# Side-chain swaps in a minibinder against a BolA-like protein

The target is a BolA-like protein from Euphyllophyta, or possibly one domain of it.

Target sequence: MGVTKEDVEAAVAAALSPTHLVVTDTSGGCGASYEIEVVSGKFEGKRLLERHRMVNTALAPLMAEIHAVSIKALTPEQAQPQPSPPAVTADKA

Starting minibinder, 65 residues: SYAAEARRIAEDARNKLVEEDLREMLAFADAVERIEREGDARKLNVARFILMSDRQIRERLINAQ

In silico complex, binder last:
Amino acid sequence: MGVTKEDVEAAVAAALSPTHLVVTDTSGGCGASYEIEVVSGKFEGKRLLERHRMVNTALAPLMAEIHAVSIKALTPEQAQPQPSPPAVTADKA
Amino acid sequence: SYAAEARRIAEDARNKLVEEDLREMLAFADAVERIEREGDARKLNVARFILMSDRQIRERLINAQ
């Protein structure tokens, strides 16, 4: 028995203090593959590479035992339903 | 090899990356090359993990409009 979903959740939660976290075992319960949806204010102002590196760092103690992970790293703003476009001005074409 | 793929990922995305991020991806590729020469299985699995993460980044950057 390798890494568990709880292990992944705990590692991400401790490092990133997410406002929303969903970890799904995609390996049929073997603990080898996960999808991670993590929403954290710590991602604000961060480019995609840095967000992935932050998640990779959080999972460092577990990486040797995980075969695959899919990462969705969002700010709280990005996680809300798609907002309306910026207010349309009254300017007529 | 993992190192060749890591370098290719960085190069494929180079026009979508700021210079700092491109440099970091290329530095990762260099680190993977050293790990491959050492032959440490644990480090290779960690390198593979990070490589798959960077592959996702390339896909998202290329598929973004």
């Amino acid at each position: 028995m390798g890494v568990t979903k709880e292990d992944v959740e705990a590692a991400v939660a401790a490092a990133l203090s997410p406002t929303h976290l969903v970890v799904t075992d995609t390996s049929g319960g073997c603990g080898a593959s996960y999808e991670i949806e993590v929403v954290s204010g710590k991602f604000e102002g961060k480019r995609l590479l840095e967000r992935h590196r932050m998640v990779n760092t959080a999972l460092a103690p577990l990486m040797a035992e995980i075969h695959a992970v899919s990462i969705k790293a969002l700010t709280p703003e990005q996680a809300q339903p798609q907002p309306s476009p910026p207010a349309v001005t009254a300017d007529k074409a | 090899s993992y190192a060749a793929e890591a370098r290719r990922i960085a190069e494929d995305a180079r026009n979508k990356l700021v210079e700092e991020d491109l440099r970091e991806m290329l530095a990762f590729a260099d680190a993977v090359e050293r790990i491959e020469r050492e032959g440490d299985a644990r480090k290779l699995n960690v390198a593979r993990f990070i490589l798959m993460s960077d592959r996702q980044i390339r896909e998202r950057l290329i598929n973004a409009q």

The site on the target spans helical residues (Leu48, Leu49, His52, Arg53, Asn56 and Met63 to Glu65), loop residues (Arg47, Ile66 and His67) and a strand from Ala68 to Lys72. All structures and binding outcomes here are computed predictions, not laboratory measurements.

Each mutant is built from and compared with the baseline, the best design so far. Swapped residues always belong to the binder.

## Leucine in place of Asp21

Asp21, in helix 2, forms a salt bridge with target Arg47 and rests against target Leu49. Once leucine replaces it, the binder is predicted to grip far more loosely than the baseline. No reliable bound arrangement emerges. Leucine has a similar shape but no charge, so losing the salt bridge is the likely cause.

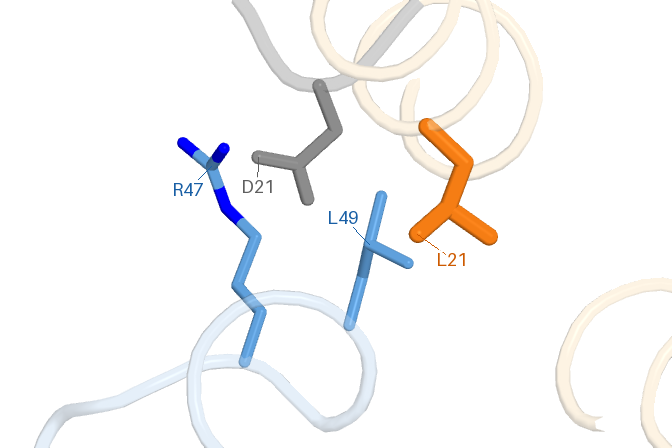
Leucine (orange) in place of Asp21 (gray), with target Arg47 and Leu49 (blue). In every panel, a dashed line is a polar contact in that particular model; the text goes by what most predictions agree on, which may be fewer bonds.

## Valine in place of Asp21, isoleucine in place of Glu24

These acids pair with target Arg47 and Arg53 respectively, and both touch target Leu49. Judged against the baseline, the mutant's modelled hold is far looser. Its placement is uncertain, probably because hydrocarbon side chains offer the arginines no countercharge, though neither swap can be blamed alone.

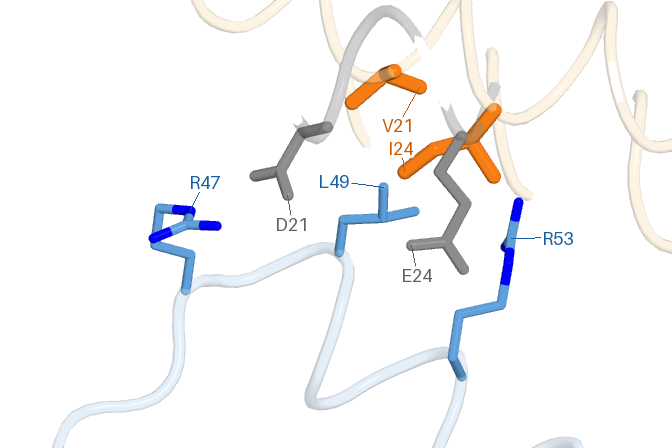
Valine and isoleucine in place of Asp21 and Glu24, overlaid on the baseline pose beside target Arg47, Leu49 and Arg53.

## Tryptophan in place of Glu24, aspartate in place of Arg48

Glu24 pairs with target Arg53, while Arg48, in helix 3, hydrogen-bonds to the target backbone at Ile66 and His67. Together the swaps severely impair predicted binding. The binder finds no convincing position. A lost salt bridge, tryptophan's bulk or an acid facing backbone carbonyls could each contribute.

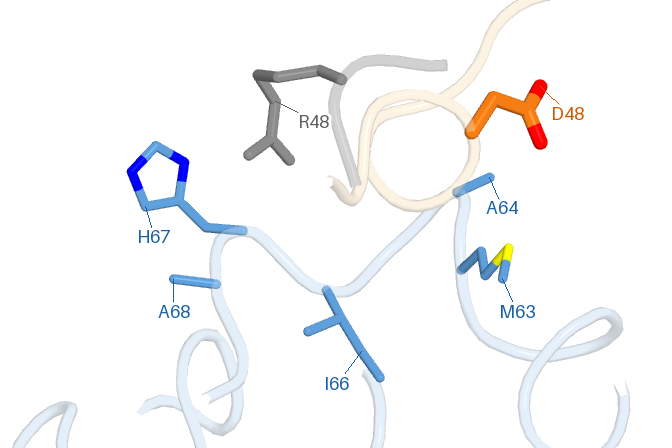
Aspartate in place of Arg48, overlaid on the baseline pose near target Ile66, His67 and Ala68.

## Glycine in place of Phe28, leucine in place of Phe49

Phe28, in helix 2, only grazes target Arg53; Phe49, in helix 3, lies among target Asn56, Leu59, Met63, Ile66 and Val69. The binder bearing both swaps is expected to stick worse than the baseline.

Leu49 meets target Asn56, Ala60 and Met63 but misses Ile66 and Val69, and binder Glu24 loses its salt bridge. Altered packing may be responsible, or glycine may loosen helix 2.

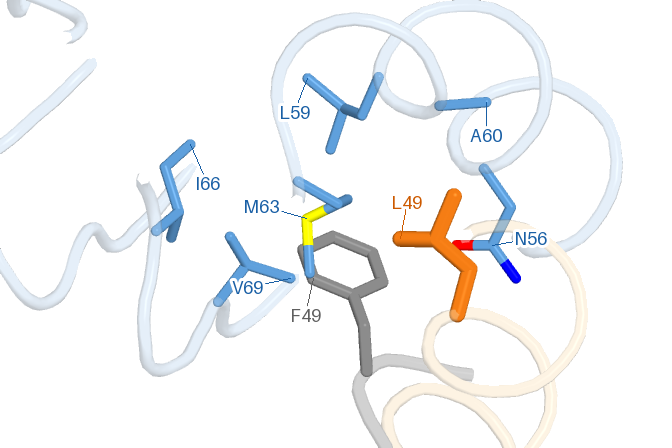
Leucine in place of Phe49, with target Asn56, Ala60, Met63, Ile66 and Val69.

## Isoleucine in place of Asp21

This swap again removes the acid paired with target Arg47. Once it is made, the computed grip is far looser than the baseline's. No dependable pose appears, just as with leucine, suggesting that the missing charge matters more than the replacement's shape.

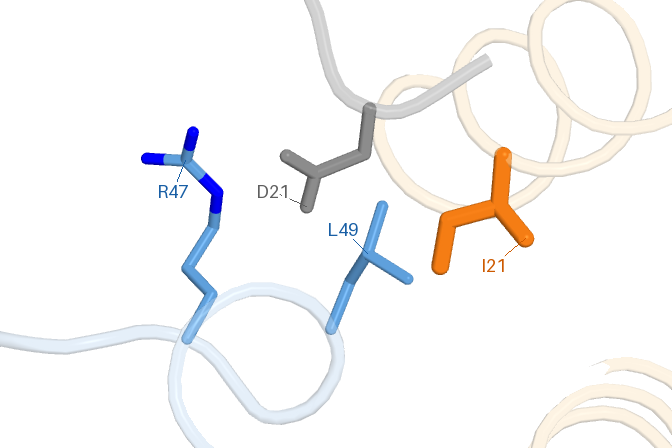
Isoleucine in place of Asp21, overlaid on the baseline pose beside target Arg47 and Leu49.

## Threonine in place of Gln56, glutamate in place of Arg60

Both helix 3 residues hydrogen-bond to the backbone of the target's strand, Gln56 at Val69 and Ile71, and Arg60 at Ile71. Against the baseline, the mutant's predicted hold is looser. Thr56 still touches target His52 and Glu60 target Leu48, but the strand bonds vanish. Threonine is probably too short, and glutamate cannot donate a hydrogen bond.

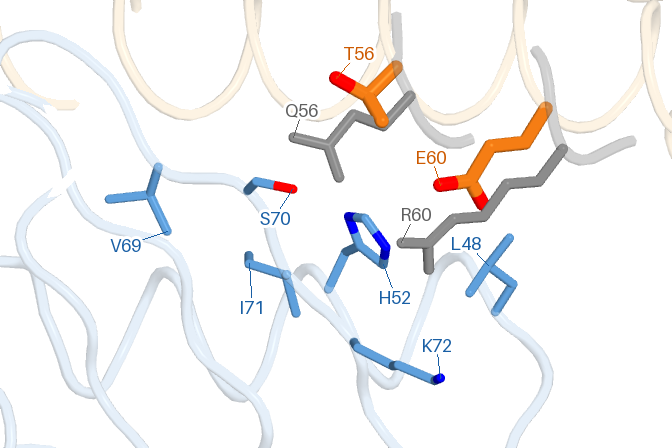
Threonine and glutamate in place of Gln56 and Arg60, with target Leu48, His52, Val69 and Ile71.

## Methionine in place of Asn45

Asn45, in helix 3, leans on target Ala64. Methionine leaves predicted binding about where it was, and the baseline stays. The Ala64 contact persists, while binder Phe49 loses touch with target Leu59. The longer side chain apparently finds nothing extra to hold.

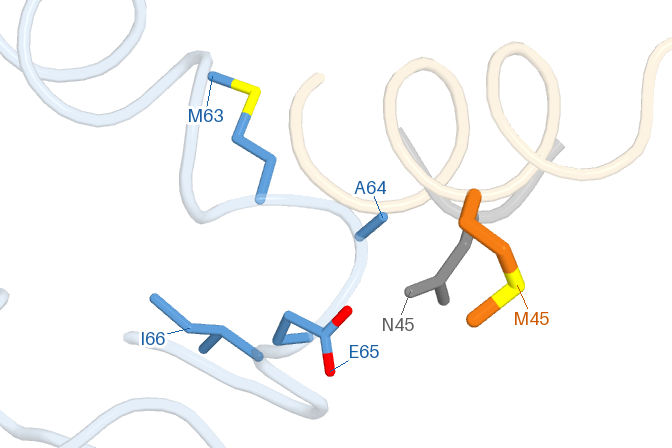
Methionine in place of Asn45, with target Met63 to Ile66.

## Leucine in place of Gln56

Besides bonding to the strand, Gln56 rests against target His52 and Ser70. The binder bearing leucine is predicted to stick worse than the baseline. Leu56 merely brushes these neighbours and makes no hydrogen bonds to them, which points to glutamine's amide as the useful feature.

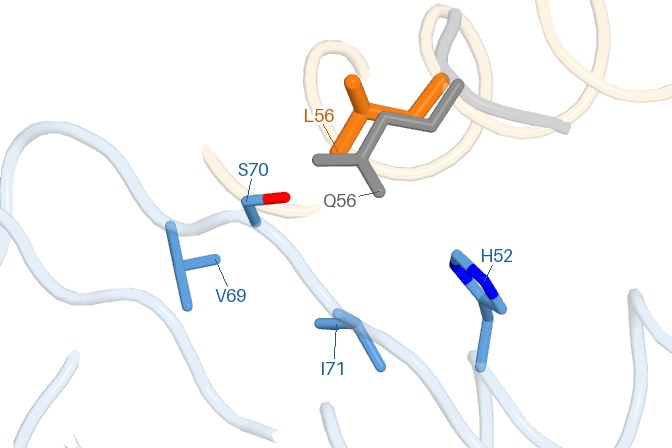
Leucine in place of Gln56, with target His52, Val69, Ser70 and Ile71.

## Glutamine in place of Ile57

Ile57, in helix 3, nestles against target Leu48, Leu49 and His52. With glutamine there, the binder is expected to grip far more loosely than the baseline. It no longer has a well-defined position, plausibly because a polar amide is costly to bury against leucines.

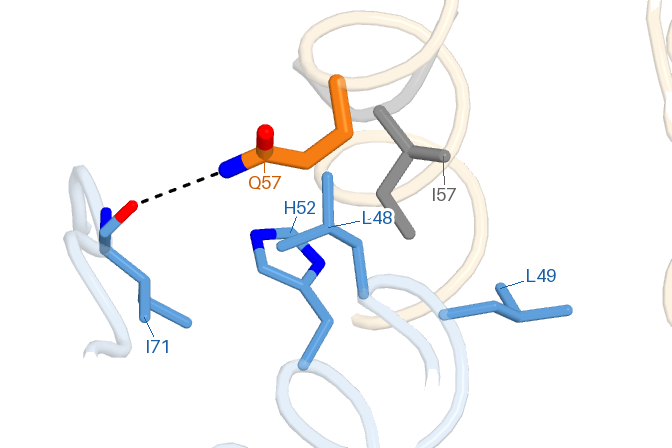
Glutamine in place of Ile57, with target Leu48, Leu49 and His52.

## Leucine in place of Lys16, alanine in place of Val46

Lys16, in helix 1, has no lasting contact with the target; Val46, in helix 3, touches target Met63. Judged against the baseline, the modelled hold is firmer, and both swaps are carried forward.

Leu16 stays off the interface and Ala46 still meets Met63, so the contacts do not explain the gain. Alanine favors helices more than valine does, but either swap could be responsible.

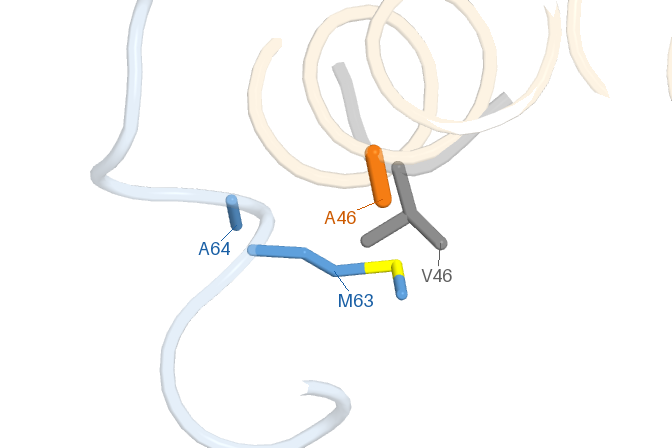
Alanine in place of Val46, with target Met63 and Ala64.

## Threonine in place of Gln56, glutamate in place of Arg60, revisited

In the new baseline, Gln56 and Arg60 still bond to the target's strand. Here the paired swap greatly impairs predicted binding. Again these positions keep only their contacts with target His52 and Leu48, reinforcing the inference that the strand bonds matter.

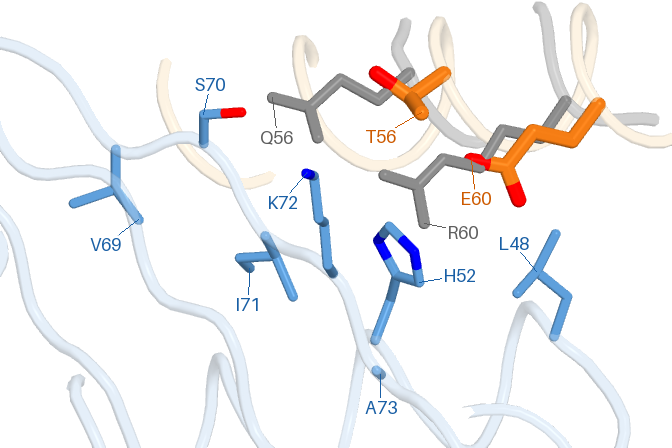
Threonine and glutamate in place of Gln56 and Arg60, with target Leu48, His52 and Val69 to Ala73.

## Lysine in place of Arg48

Arg48 lies against target His67 and bonds to the backbone there and at Ile66. The binder bearing lysine is predicted to stick better and becomes the baseline. Yet Lys48 makes no persistent contact with the target, leaving the gain unexplained. Arginine's bonds appear dispensable, at least when the positive charge is kept.

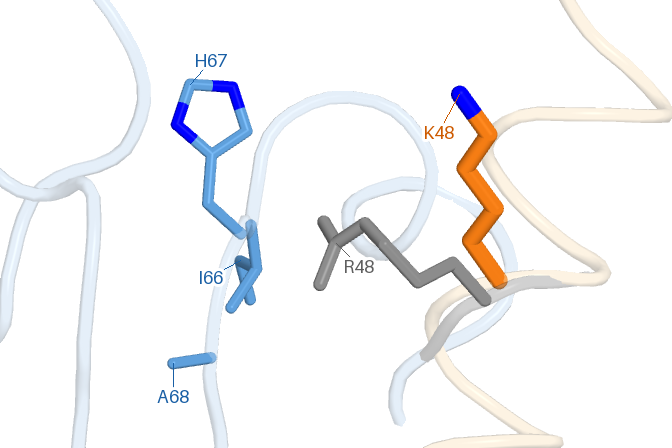
Lysine in place of Arg48, with target Ile66, His67 and Ala68.

## Leucine in place of Asn45

Asn45 still rests on target Ala64. Once leucine is introduced, the computed grip is looser than the baseline's. Leu45 keeps that contact, but binder Ile50 parts from target Asn56. Since methionine is tolerated in an earlier baseline, leucine's branched shape is a likelier cause than hydrophobicity itself.

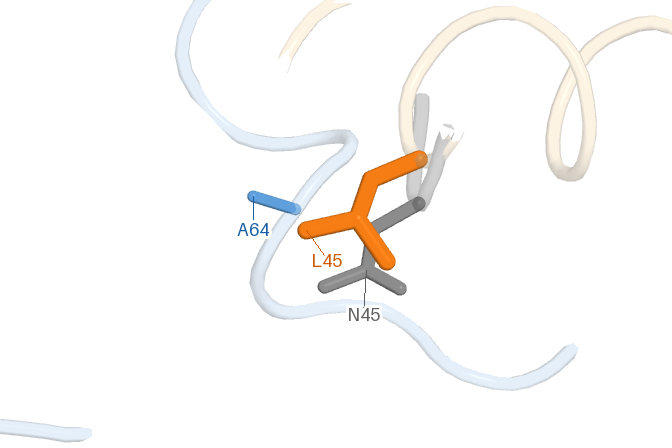
Leucine in place of Asn45, with target Ala64.

## Phenylalanine in place of Met52

Met52, in helix 3, touches target Val69 in this baseline. The mutant's predicted hold is looser. Phe52 reaches target Ala68 as well as Val69, so more contact need not help; a rigid ring may fit the strand less comfortably than flexible methionine.

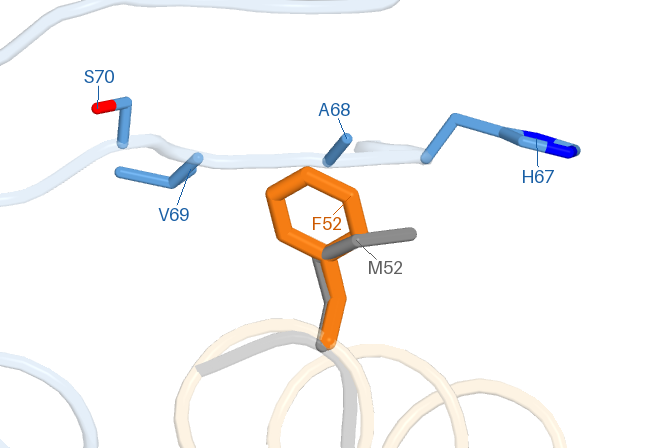
Phenylalanine in place of Met52, with target His67 to Ser70.

## Leucine in place of Ser53

Ser53, in helix 3, hydrogen-bonds to target His52. Swapping in leucine sharply impairs modelled binding. Leu53 presses against target His52, Asn56 and Ile71 without that bond. Binder Gln56 gains a bond to the backbone of target Val69, but binder Asn45, Ile50 and Gln56 all lose packing. The added bulk probably displaces the helix.

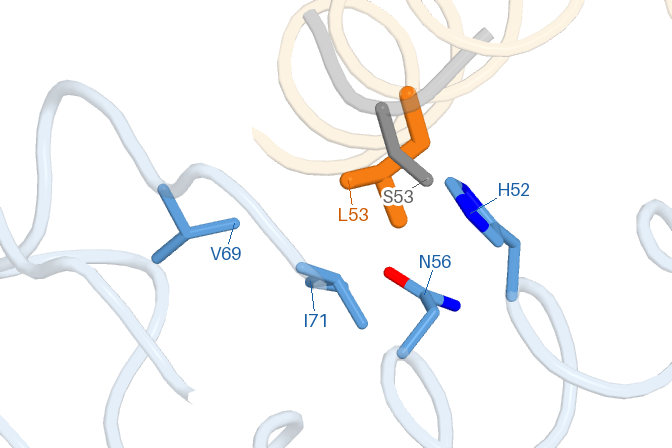
Leucine in place of Ser53, with target His52, Asn56, Val69 and Ile71.

## Asparagine in place of Phe49

Phe49 covers the largely hydrophobic patch of target Asn56, Leu59, Met63, Ile66 and Val69. The binder bearing asparagine is expected to stick better than the baseline, and the swap is kept.

Asn49 still touches target Met63 and Ile66 and now hydrogen-bonds to their backbone. Binder Asn45 also gains bonds to the target backbone at Met63, Ala64 and Ile66. The smaller residue seems to allow a polar network that outweighs the packing lost here and nearby.

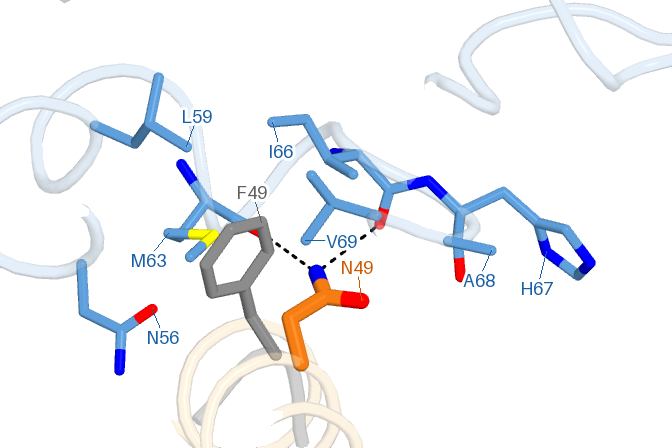
Asparagine in place of Phe49, with target Asn56, Leu59, Met63, Ile66 and Val69.

## Valine in place of Ala46

Ala46 sits against target Met63. Once the original valine is restored, the binder is predicted to grip more loosely than the baseline. Val46 also touches target Ala64, while binder Gln56 loses its hydrogen bond to target Ser70. This isolates a benefit of alanine in the present background, perhaps through a closer fit or a steadier helix.

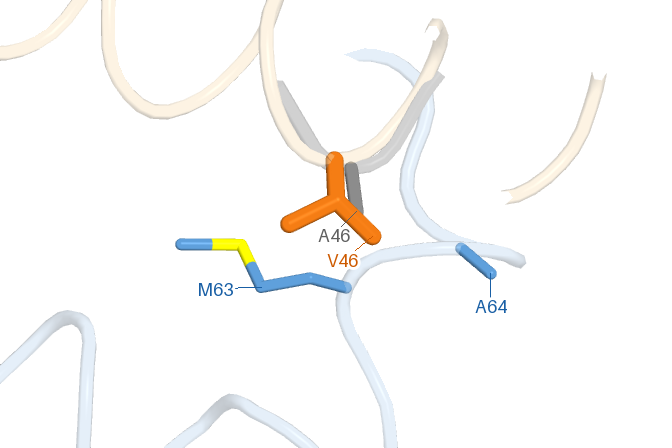
Valine in place of Ala46, with target Met63 and Ala64.

## The resulting design

The best design carries leucine in place of Lys16, alanine in place of Val46, lysine in place of Arg48 and asparagine in place of Phe49. Its predicted binding is far better than the starting design's, and its interface is modelled with confidence.

Final sequence: SYAAEARRIAEDARNLLVEEDLREMLAFADAVERIEREGDARKLNAAKNILMSDRQIRERLINAQ

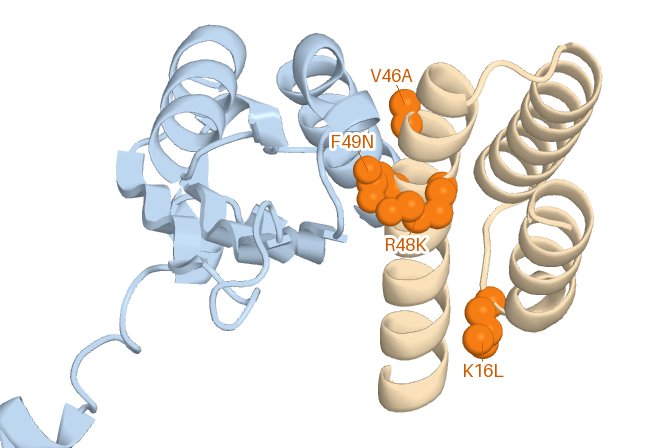
The final complex, with the target pale blue, the binder pale orange and the side chains that differ from the start as orange spheres.

## What this target wants from a binder

The predictions favor acids on helix 2 facing the target's arginines: Glu20 and Asp21 opposite Arg47, and Glu24 opposite Arg53, joined by Asp54 from helix 3. Of these, only Asp21 is tested alone. Nearby, they favor hydrophobic Ile57 against target Leu48 and Leu49.

Elsewhere on helix 3, they favor polar side chains that reach the target's backbone: Asn45 and Asn49 around target Met63 to Ile66, and the longer Gln56 and Arg60 at target Ile71. Lysine is preferred at binder position 48, where it bonds to the backbone of target His67 in the final model. Close approaches suit small residues, with Ala46 beside target Met63 and Ser53 bonding to target His52.

The predictions argue against hydrophobic replacements for binder Asp21 or Gln56, a polar one for Ile57, leucine at position 45, and extra bulk at positions 46, 52 and 53.